The target was a nuclear transport factor 2 family protein from unclassified Bradyrhizobium, and the binder was a nanobody. Every verdict on binding below came from a computed estimate of the interface, and the structures were models too; nothing was measured.

Target sequence: MKKEEMMTINRDHAAAADHEAVARNVEAFRLAQIAADPKALSVLCSDDLSYSHSSGFLEDKAAFIANATDGKTEFLSIAYKDPTIKIVGPAAIVRFHWMAEMMTDGKKVANSLHILMNWLKQGDEWKLLSRSATKL
Starting nanobody sequence: DVQLVESGGGLVQPGGSLRLSCAASGDISRFIRMGWYRQAPGKQRELVATIRRRGRTRYADSVKGRFTISRDNAKNTVYLQMNSLRPEDTAVYYCNAIGNEYLGFPEEYWGQGTLVTVSS

Predicted starting complex, target first:
């Protein structure tokens, strides 16, 4: 096997590994929101997180985690439909249709959004850098 | 590593009762949330009931007042008591758990399913 072919195979394995790592962390984020798990959310999110709701309300990391875990809204289910992941160097662009059932103020609410996430590789770990939601 | 095994399904007449069990191979006190889903032929899987580690329960509107979820940590088992069964309850019932792994992120586990048939 020529040196150039070995270098190409190694790049293909590294790109596949990055894609798998981002996919795993995207799934972990979905479960962490359902679980309202502040430790998992803190590890998954960049310290520079910018989290945008479909209303235009913005949260930094501390505010996002506090609001996600304060018990005022409980996610019963969250589904990511038709997810795509594009690795661009140390960045990953993730998009999906977000469908959720929530308990808010004792009432069930269903919501459907289009989500953009940007993940950033920081050291060996992929962290959520920004999330934006568009109403469907 | 974690296995969820449902049992207690079967054929029952309308108005009857069944109790489903979900036995876990590991310590269920690790799970943040356990629950039951069901899938009828040709339909999407839907949430039936959940129970959180600290005891909070939630139910689908279609089963409120008829179904009760409960948990026995000593037996590593979650139950679904189904009363006043209707033909519309006919489905494969799946146990679900969201685990907070000791050194990792939450993971989701599913059982193989148990069939409940309510024959009119």
């Amino acid at each position: 096997m020529k040196k150039e072919e070995m270098m190409t195979i190694n790049r293909d394995h590294a790109a596949a590994a990055d894609h798998e790592a981002v996919a795993r962390n995207v799934e972990a984020f979905r479960l962490a929101q359902i679980a309202a798990d502040p430790k998992a959310l803190s590890v998954l999110c960049s310290d520079d997180l910018s989290y945008s709701h479909s209303s235009g309300f913005l949260e930094d990391k501390a505010a996002f985690i506090a609001n996600a875990t304060d018990g005022k809204t409980e996610f019963l289910s969250i589904a990511y439909k038709d997810p795509t992941i594009k690795i661009v160097g140390p960045a990953a662009i993730v998009r999906f249709h977000w469908m959720a059932e929530m308990m808010t103020d004792g009432k069930k609410v269903a919501n459907s959004l289009h989500i953009l996430m940007n993940w950033l590789k920081q050291g060996d770990e992929w962290k959520l850098l920004s999330r934006s939601a568009t109403k469907l | 590593d974690v296995q969820l095994v449902e049992s207690g399904g079967g054929l029952v007449q309308p108005g009857g009762s069944l109790r489903l069990s979900c036995a876990a191979s590991g310590d269920i006190s690790r799970f943040i949330r356990m629950g039951w889903y069901r899938q009828a032929p040709g339909k999407q899987r839907e949430l039936v009931a959940t129970i959180r580690r600290r005891g909070r329960t939630r139910y689908a509107d279609s089963v409120k007042g008829r179904f009760t979820i409960s948990r026995d940590n000593a037996k590593n088992t979650v139950y679904l008591q189904m009363n006043s069964l209707r033909p519309e309850d006919t489905a494969v019932y799946y146990c679900n758990a969201i685990g907070n792994e000791y050194l990792g992120f939450p993971e989701e586990y599913w059982g193989q399913g148990t069939l409940v048939t309510v024959s009119s």

Residues were numbered sequentially along each chain, not by an antibody scheme. The starting nanobody sat across two kinds of target surface: a helical face that included E27, R30, L31, A32, I34, A35, A40 and V43, and strands that contributed E74, L76, M103 and K108. Its CDR3 covered much of the helical side. There I98 lay against L31 and I34, F105 against A28, V43 and L44, and P106 against L31, A32 and A40, while E108 paired with R30 despite having the like-charged E27 nearby. I32 in CDR1 touched A35. Toward the strands, R52, R56 and R58 of CDR2 all formed salt bridges with the target's E74. R52 and CDR1's R33 also hydrogen-bonded to the target backbone, at I34 and L76 respectively. The framework added L47 against L76 and a salt bridge from D61 to K108. This design was the first template, the version against which each variant was compared.

The first variant was Y59R, in CDR2. Predicted binding was essentially unchanged, and the template stayed as it was. Y59 had met the target's K108 through a backbone hydrogen bond, and R59 kept it. Because the binder's backbone made that bond, the side chain could probably change at little cost. Nearby, R58 lost its close packing against E74, with no clear effect on the outcome.

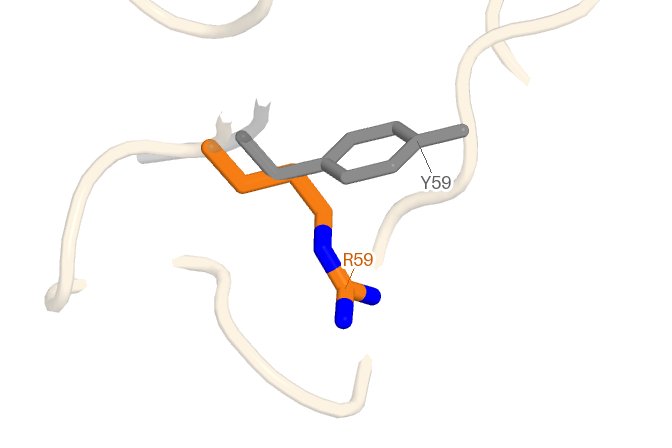
Y59R, with the old side chain in gray and the new one in orange; target residues would be blue, but none is close enough to be drawn. Here and below, any dashes link polar atoms that lie close in one sampled model; a bond that most other predictions lack is treated as absent in the text.

Next came P106E, in CDR3. The variant was predicted to bind far worse, and the replacement was dropped. P106 had rested on the target's L31, A32 and A40, a nonpolar patch. The model gave no reliable placement for E106, so its new contacts could not be read. A charged side chain probably suited that greasy surface poorly.

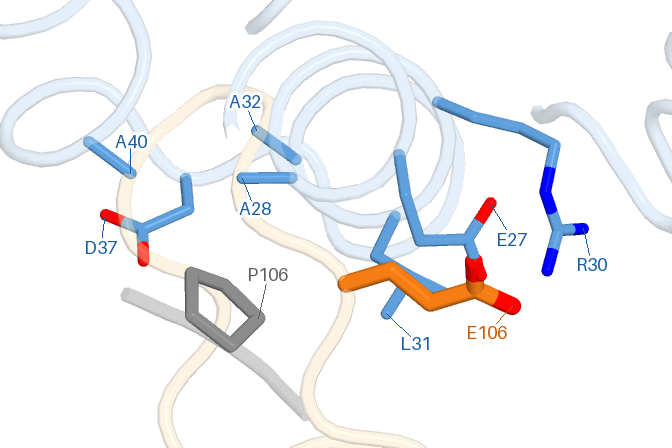
P106E laid onto the earlier design's pose, with target residues E27, A28, R30, L31, A32, D37 and A40.

F105P changed the neighboring CDR3 position. Predicted binding was reduced, so F105 was kept. The phenylalanine had touched A28, V43 and L44 on the target; P105 held no lasting contact there. Elsewhere, I32 gained contact with D37, and R52 gained a hydrogen bond to the backbone of A35, but these did not make up the difference. The likely cost was the loss of a large aromatic side chain from a nonpolar site.

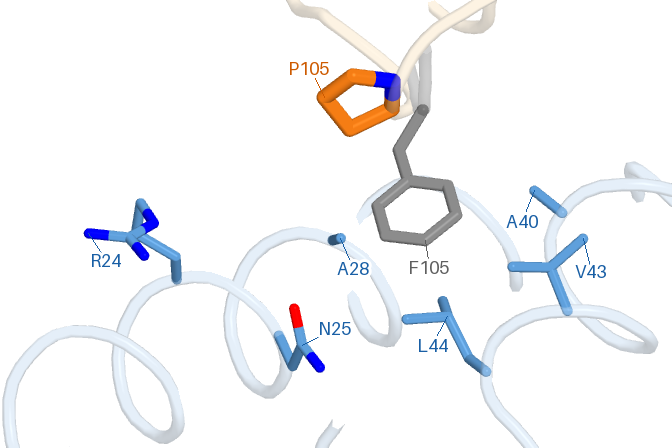
F105P, with target residues R24, N25, A28, A40, V43 and L44.

The variant R52H, in CDR2, was predicted to bind far worse, and the template again stood. R52 had done two jobs: its side chain hydrogen-bonded to the backbone of I34, and it packed against E74 while forming a salt bridge with it. H52 had no trustworthy modelled position. Histidine is smaller than arginine and mostly uncharged at neutral pH, so it was probably a weak partner for E74.

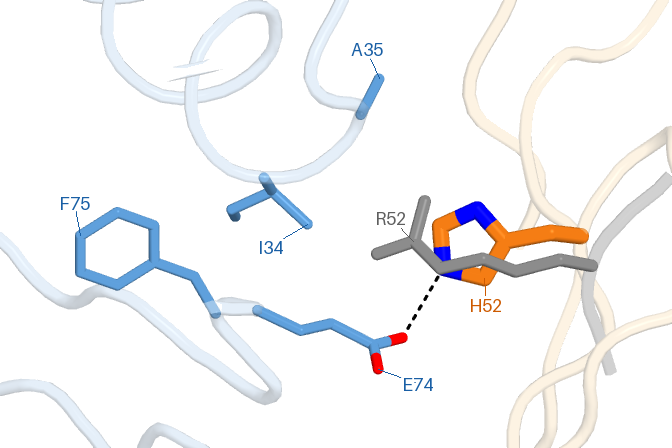
R52H, with target residues I34, A35, E74 and F75.

With Y59T, attention returned to position 59. Predicted binding was about the same as the template's, and the replacement was not carried forward. T59 kept only a marginal contact with K108 in place of the backbone hydrogen bond, while R33 gained contact with I34. Together with Y59R, this suggested that the position tolerated quite different side chains.

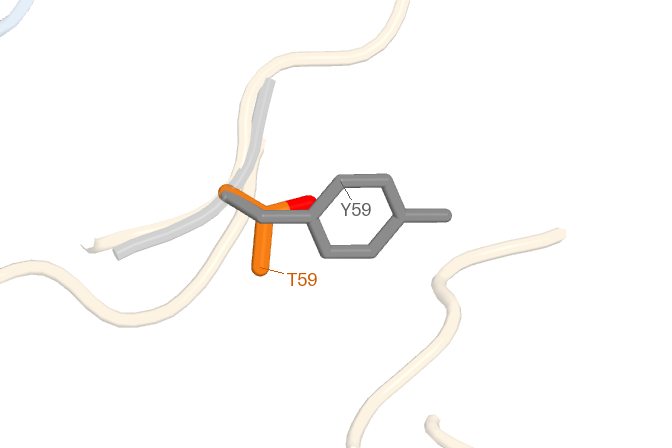
Y59T, where no target residue is close enough to be drawn.

P106L put leucine where proline had been. Predicted binding was improved, and L106 became part of the template. Like P106, it lay against the target's L31, A32 and A40, so the nonpolar match was preserved. I32 also reached D37, and R52 added a hydrogen bond to the backbone of A35. Those two gains had appeared in F105P as well, without rescuing it, so they could not be assumed to explain the improvement.

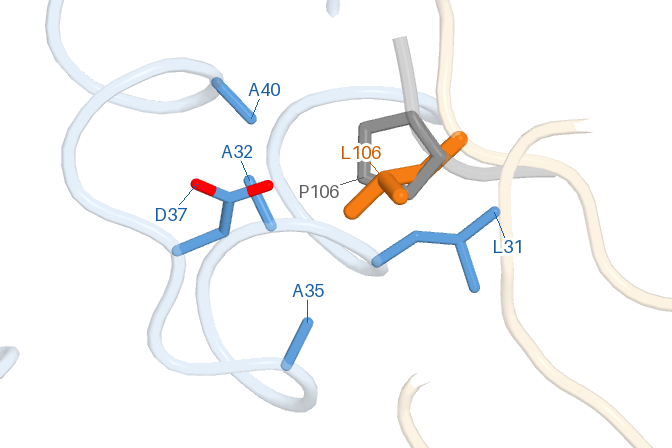
P106L, with target residues L31, A32, A35, D37 and A40.

On this new template, R33M altered CDR1. The variant was predicted to bind far worse, and R33 was retained. The arginine side chain had hydrogen-bonded to the backbone of the target's L76. M33 could not be placed confidently, but its nonpolar side chain was probably unable to replace that bond.

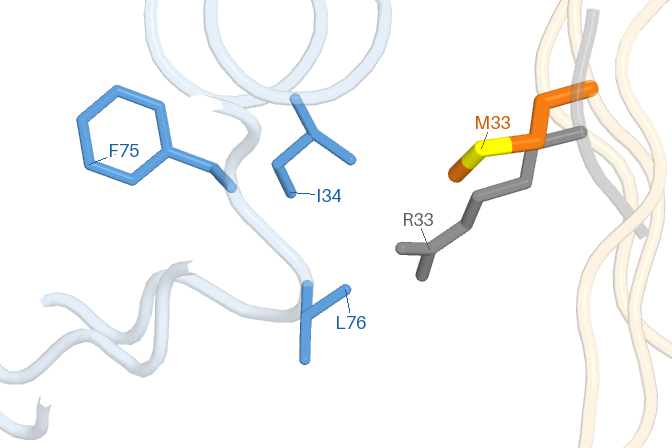
R33M, with target residues I34, F75 and L76.

R52F was a second replacement at position 52, and predicted binding was again strongly reduced. The template kept R52, which by now hydrogen-bonded to the backbone of both I34 and A35 as well as engaging E74. No dependable pose emerged for F52. Phenylalanine offers bulk but no charge, so the salt bridge to E74 could not have been kept.

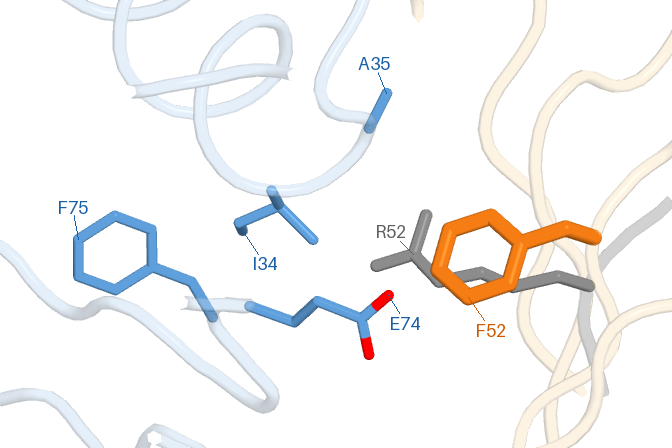
R52F, with target residues I34, A35, E74 and F75.

L106F then tested an aromatic ring at position 106. It was predicted to bind far worse, and L106 stayed. The leucine had nestled against L31, A32 and A40; the model was unsure where F106 went. Since phenylalanine is also nonpolar, greasiness alone was evidently not enough here, and its larger size may have been the problem.

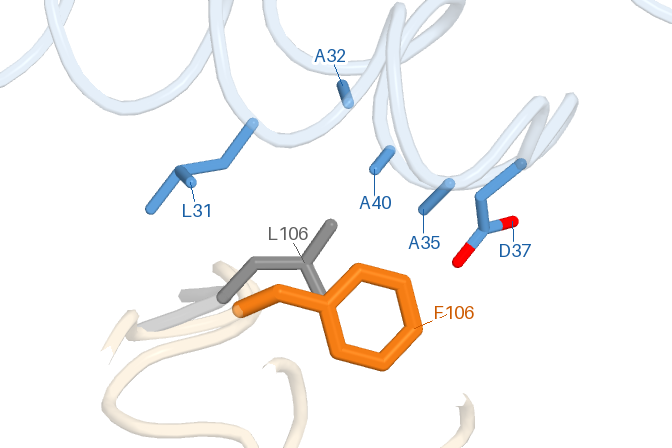
L106F, with target residues L31, A32, A35, D37 and A40.

R52K swapped one positively charged residue for another. Even so, predicted binding fell sharply, and the template was left alone. R52's hydrogen bonds to the backbone of I34 and A35, and its pairing with E74, had no confident counterpart in the K52 model. The positive charge survived this replacement, so charge by itself did not appear to be sufficient at position 52.

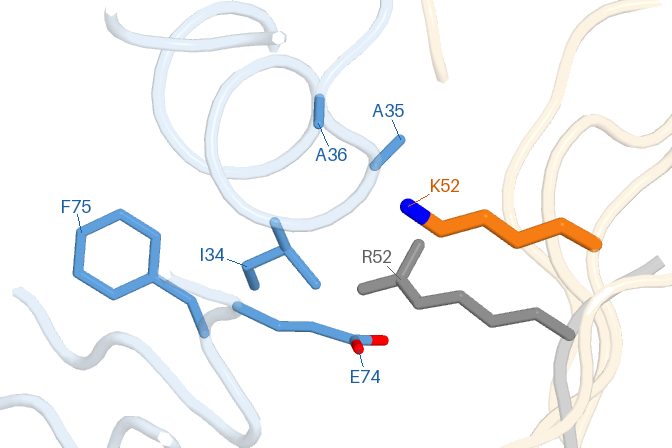
R52K, with target residues I34, A35, A36, E74 and F75.

R56S, also in CDR2, reduced predicted binding, though not as drastically as the replacements at R52. R56 remained in the template. Its one listed contact was a salt bridge with the target's E74, and S56 made no lasting contact at all. Serine carries no charge, which probably accounted for the loss.

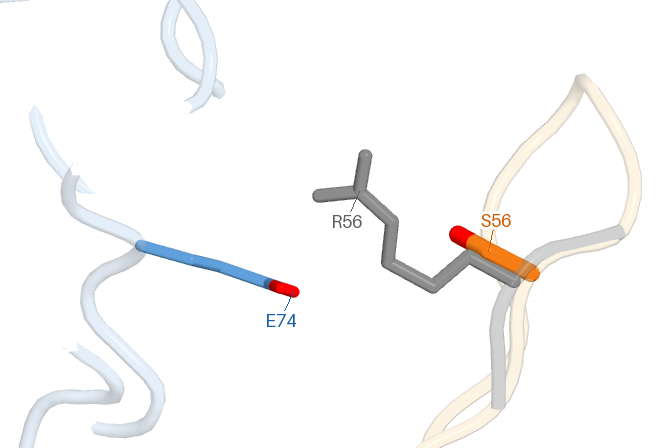
R56S, with target residue E74.

I98V was a small change in CDR3, trimming the side chain only slightly. The variant was nonetheless predicted to bind far worse, and I98 was kept. Isoleucine had lain against L31 and I34 on the target helices, whereas V98 had no reliable pose. Valine is nonpolar too but smaller, so it may have filled the space less well; the contacts did not explain why the drop was so large.

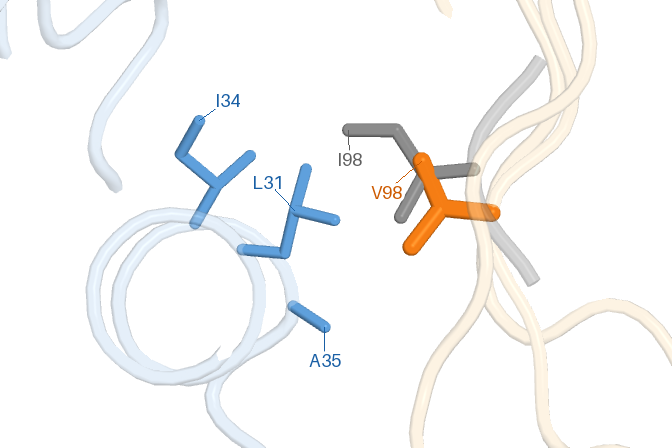
I98V, with target residues L31, I34 and A35.

E101R reversed a charge elsewhere in CDR3. Predicted binding was improved, and R101 joined L106 in the template. Neither E101 nor R101 made a steady contact with the target, and no other contact was reported to change. The contacts therefore offered no explanation for this gain.

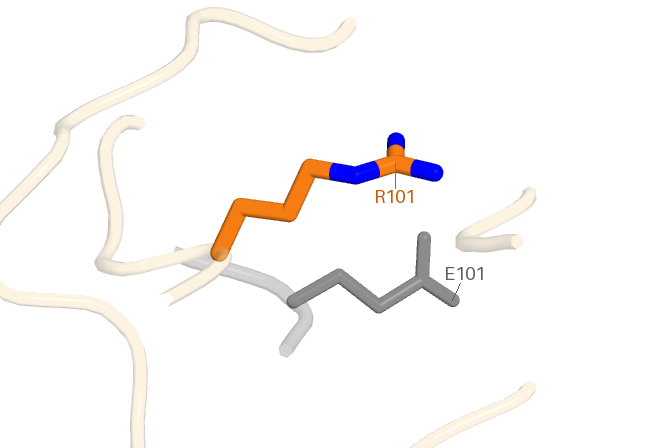
E101R, where no target residue is close enough to be drawn.

R58K was another exchange of arginine for lysine, this time at the CDR2 position that touched E74, L76 and M103 and formed a salt bridge with E74. It was predicted to bind far worse, and R58 stayed in place. K58 was not modelled with any confidence. As at position 52, keeping the positive charge was apparently not enough.

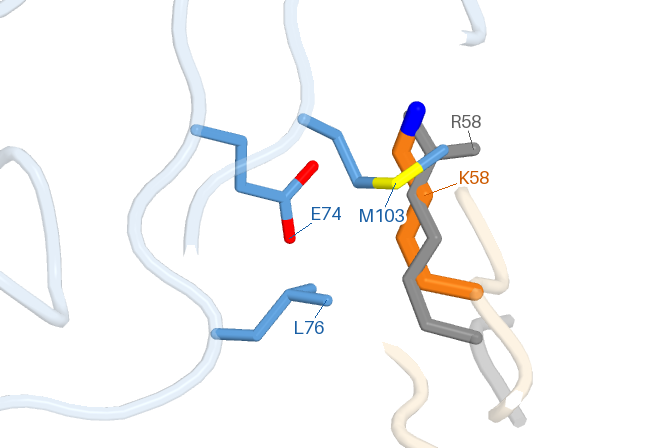
R58K, with target residues E74, L76 and M103.

R52H was tried again, now on a template carrying L106 and R101. Predicted binding was once more far below the template's, and R52 was retained. The arginine still bonded to the backbone of I34 and A35 and paired with E74, while H52 again lacked a credible pose. Neither improvement elsewhere had made histidine acceptable, consistent with its being a poor stand-in for arginine's charge.

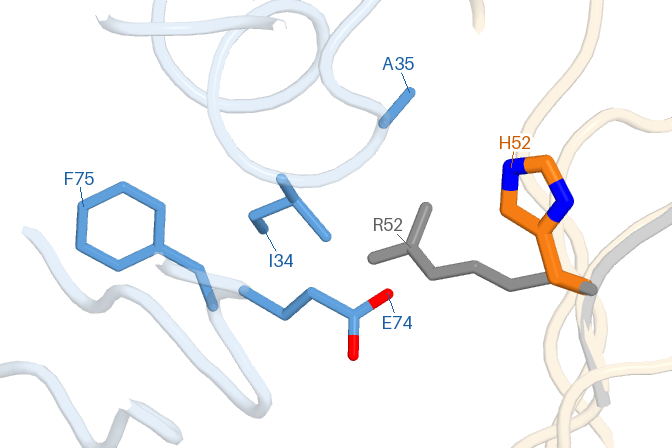
R52H on the later template, with target residues I34, A35, E74 and F75.

The best design overall was therefore the starting nanobody with P106L + E101R, predicted to bind far better than the start, with a confidently modelled interface.

Final nanobody sequence: DVQLVESGGGLVQPGGSLRLSCAASGDISRFIRMGWYRQAPGKQRELVATIRRRGRTRYADSVKGRFTISRDNAKNTVYLQMNSLRPEDTAVYYCNAIGNRYLGFLEEYWGQGTLVTVSS

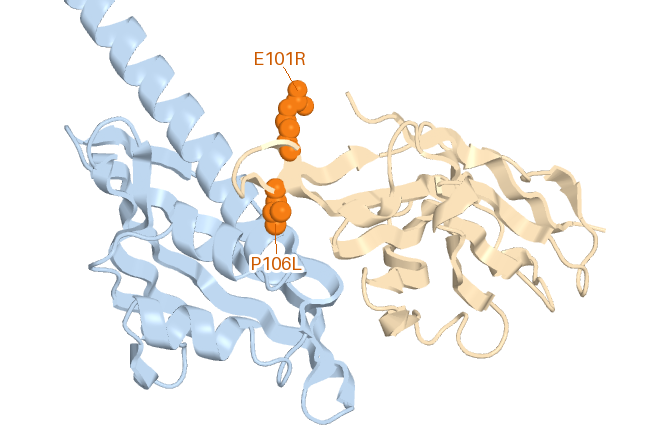
The whole final complex, with the target in pale blue, the binder in pale orange and the side chains that differ from the start as orange spheres.

Taken together, the predictions favored a binder that met this target in two ways. Around E74 they favored arginine. R52 appeared the most demanding position, since histidine, phenylalanine and lysine all failed there by a wide margin; R58 did not tolerate lysine, and R56 lost ground as serine. R33, which reached the backbone of L76, was best left as arginine rather than methionine.

Against the helices, the predictions favored nonpolar side chains of the right size. Position 106 preferred leucine to proline, while glutamate and phenylalanine were both strongly disfavored. Position 98 favored isoleucine over even the slightly smaller valine, and position 105 favored phenylalanine over proline. Position 59 was permissive, with arginine and threonine both about equal to tyrosine. Arginine at 101 was favored over glutamate, but for reasons the contacts did not show, so it was a weaker basis for a general rule. The main things to avoid were a charge or an oversized ring at 106, and the assumption that lysine could stand in for arginine beside E74.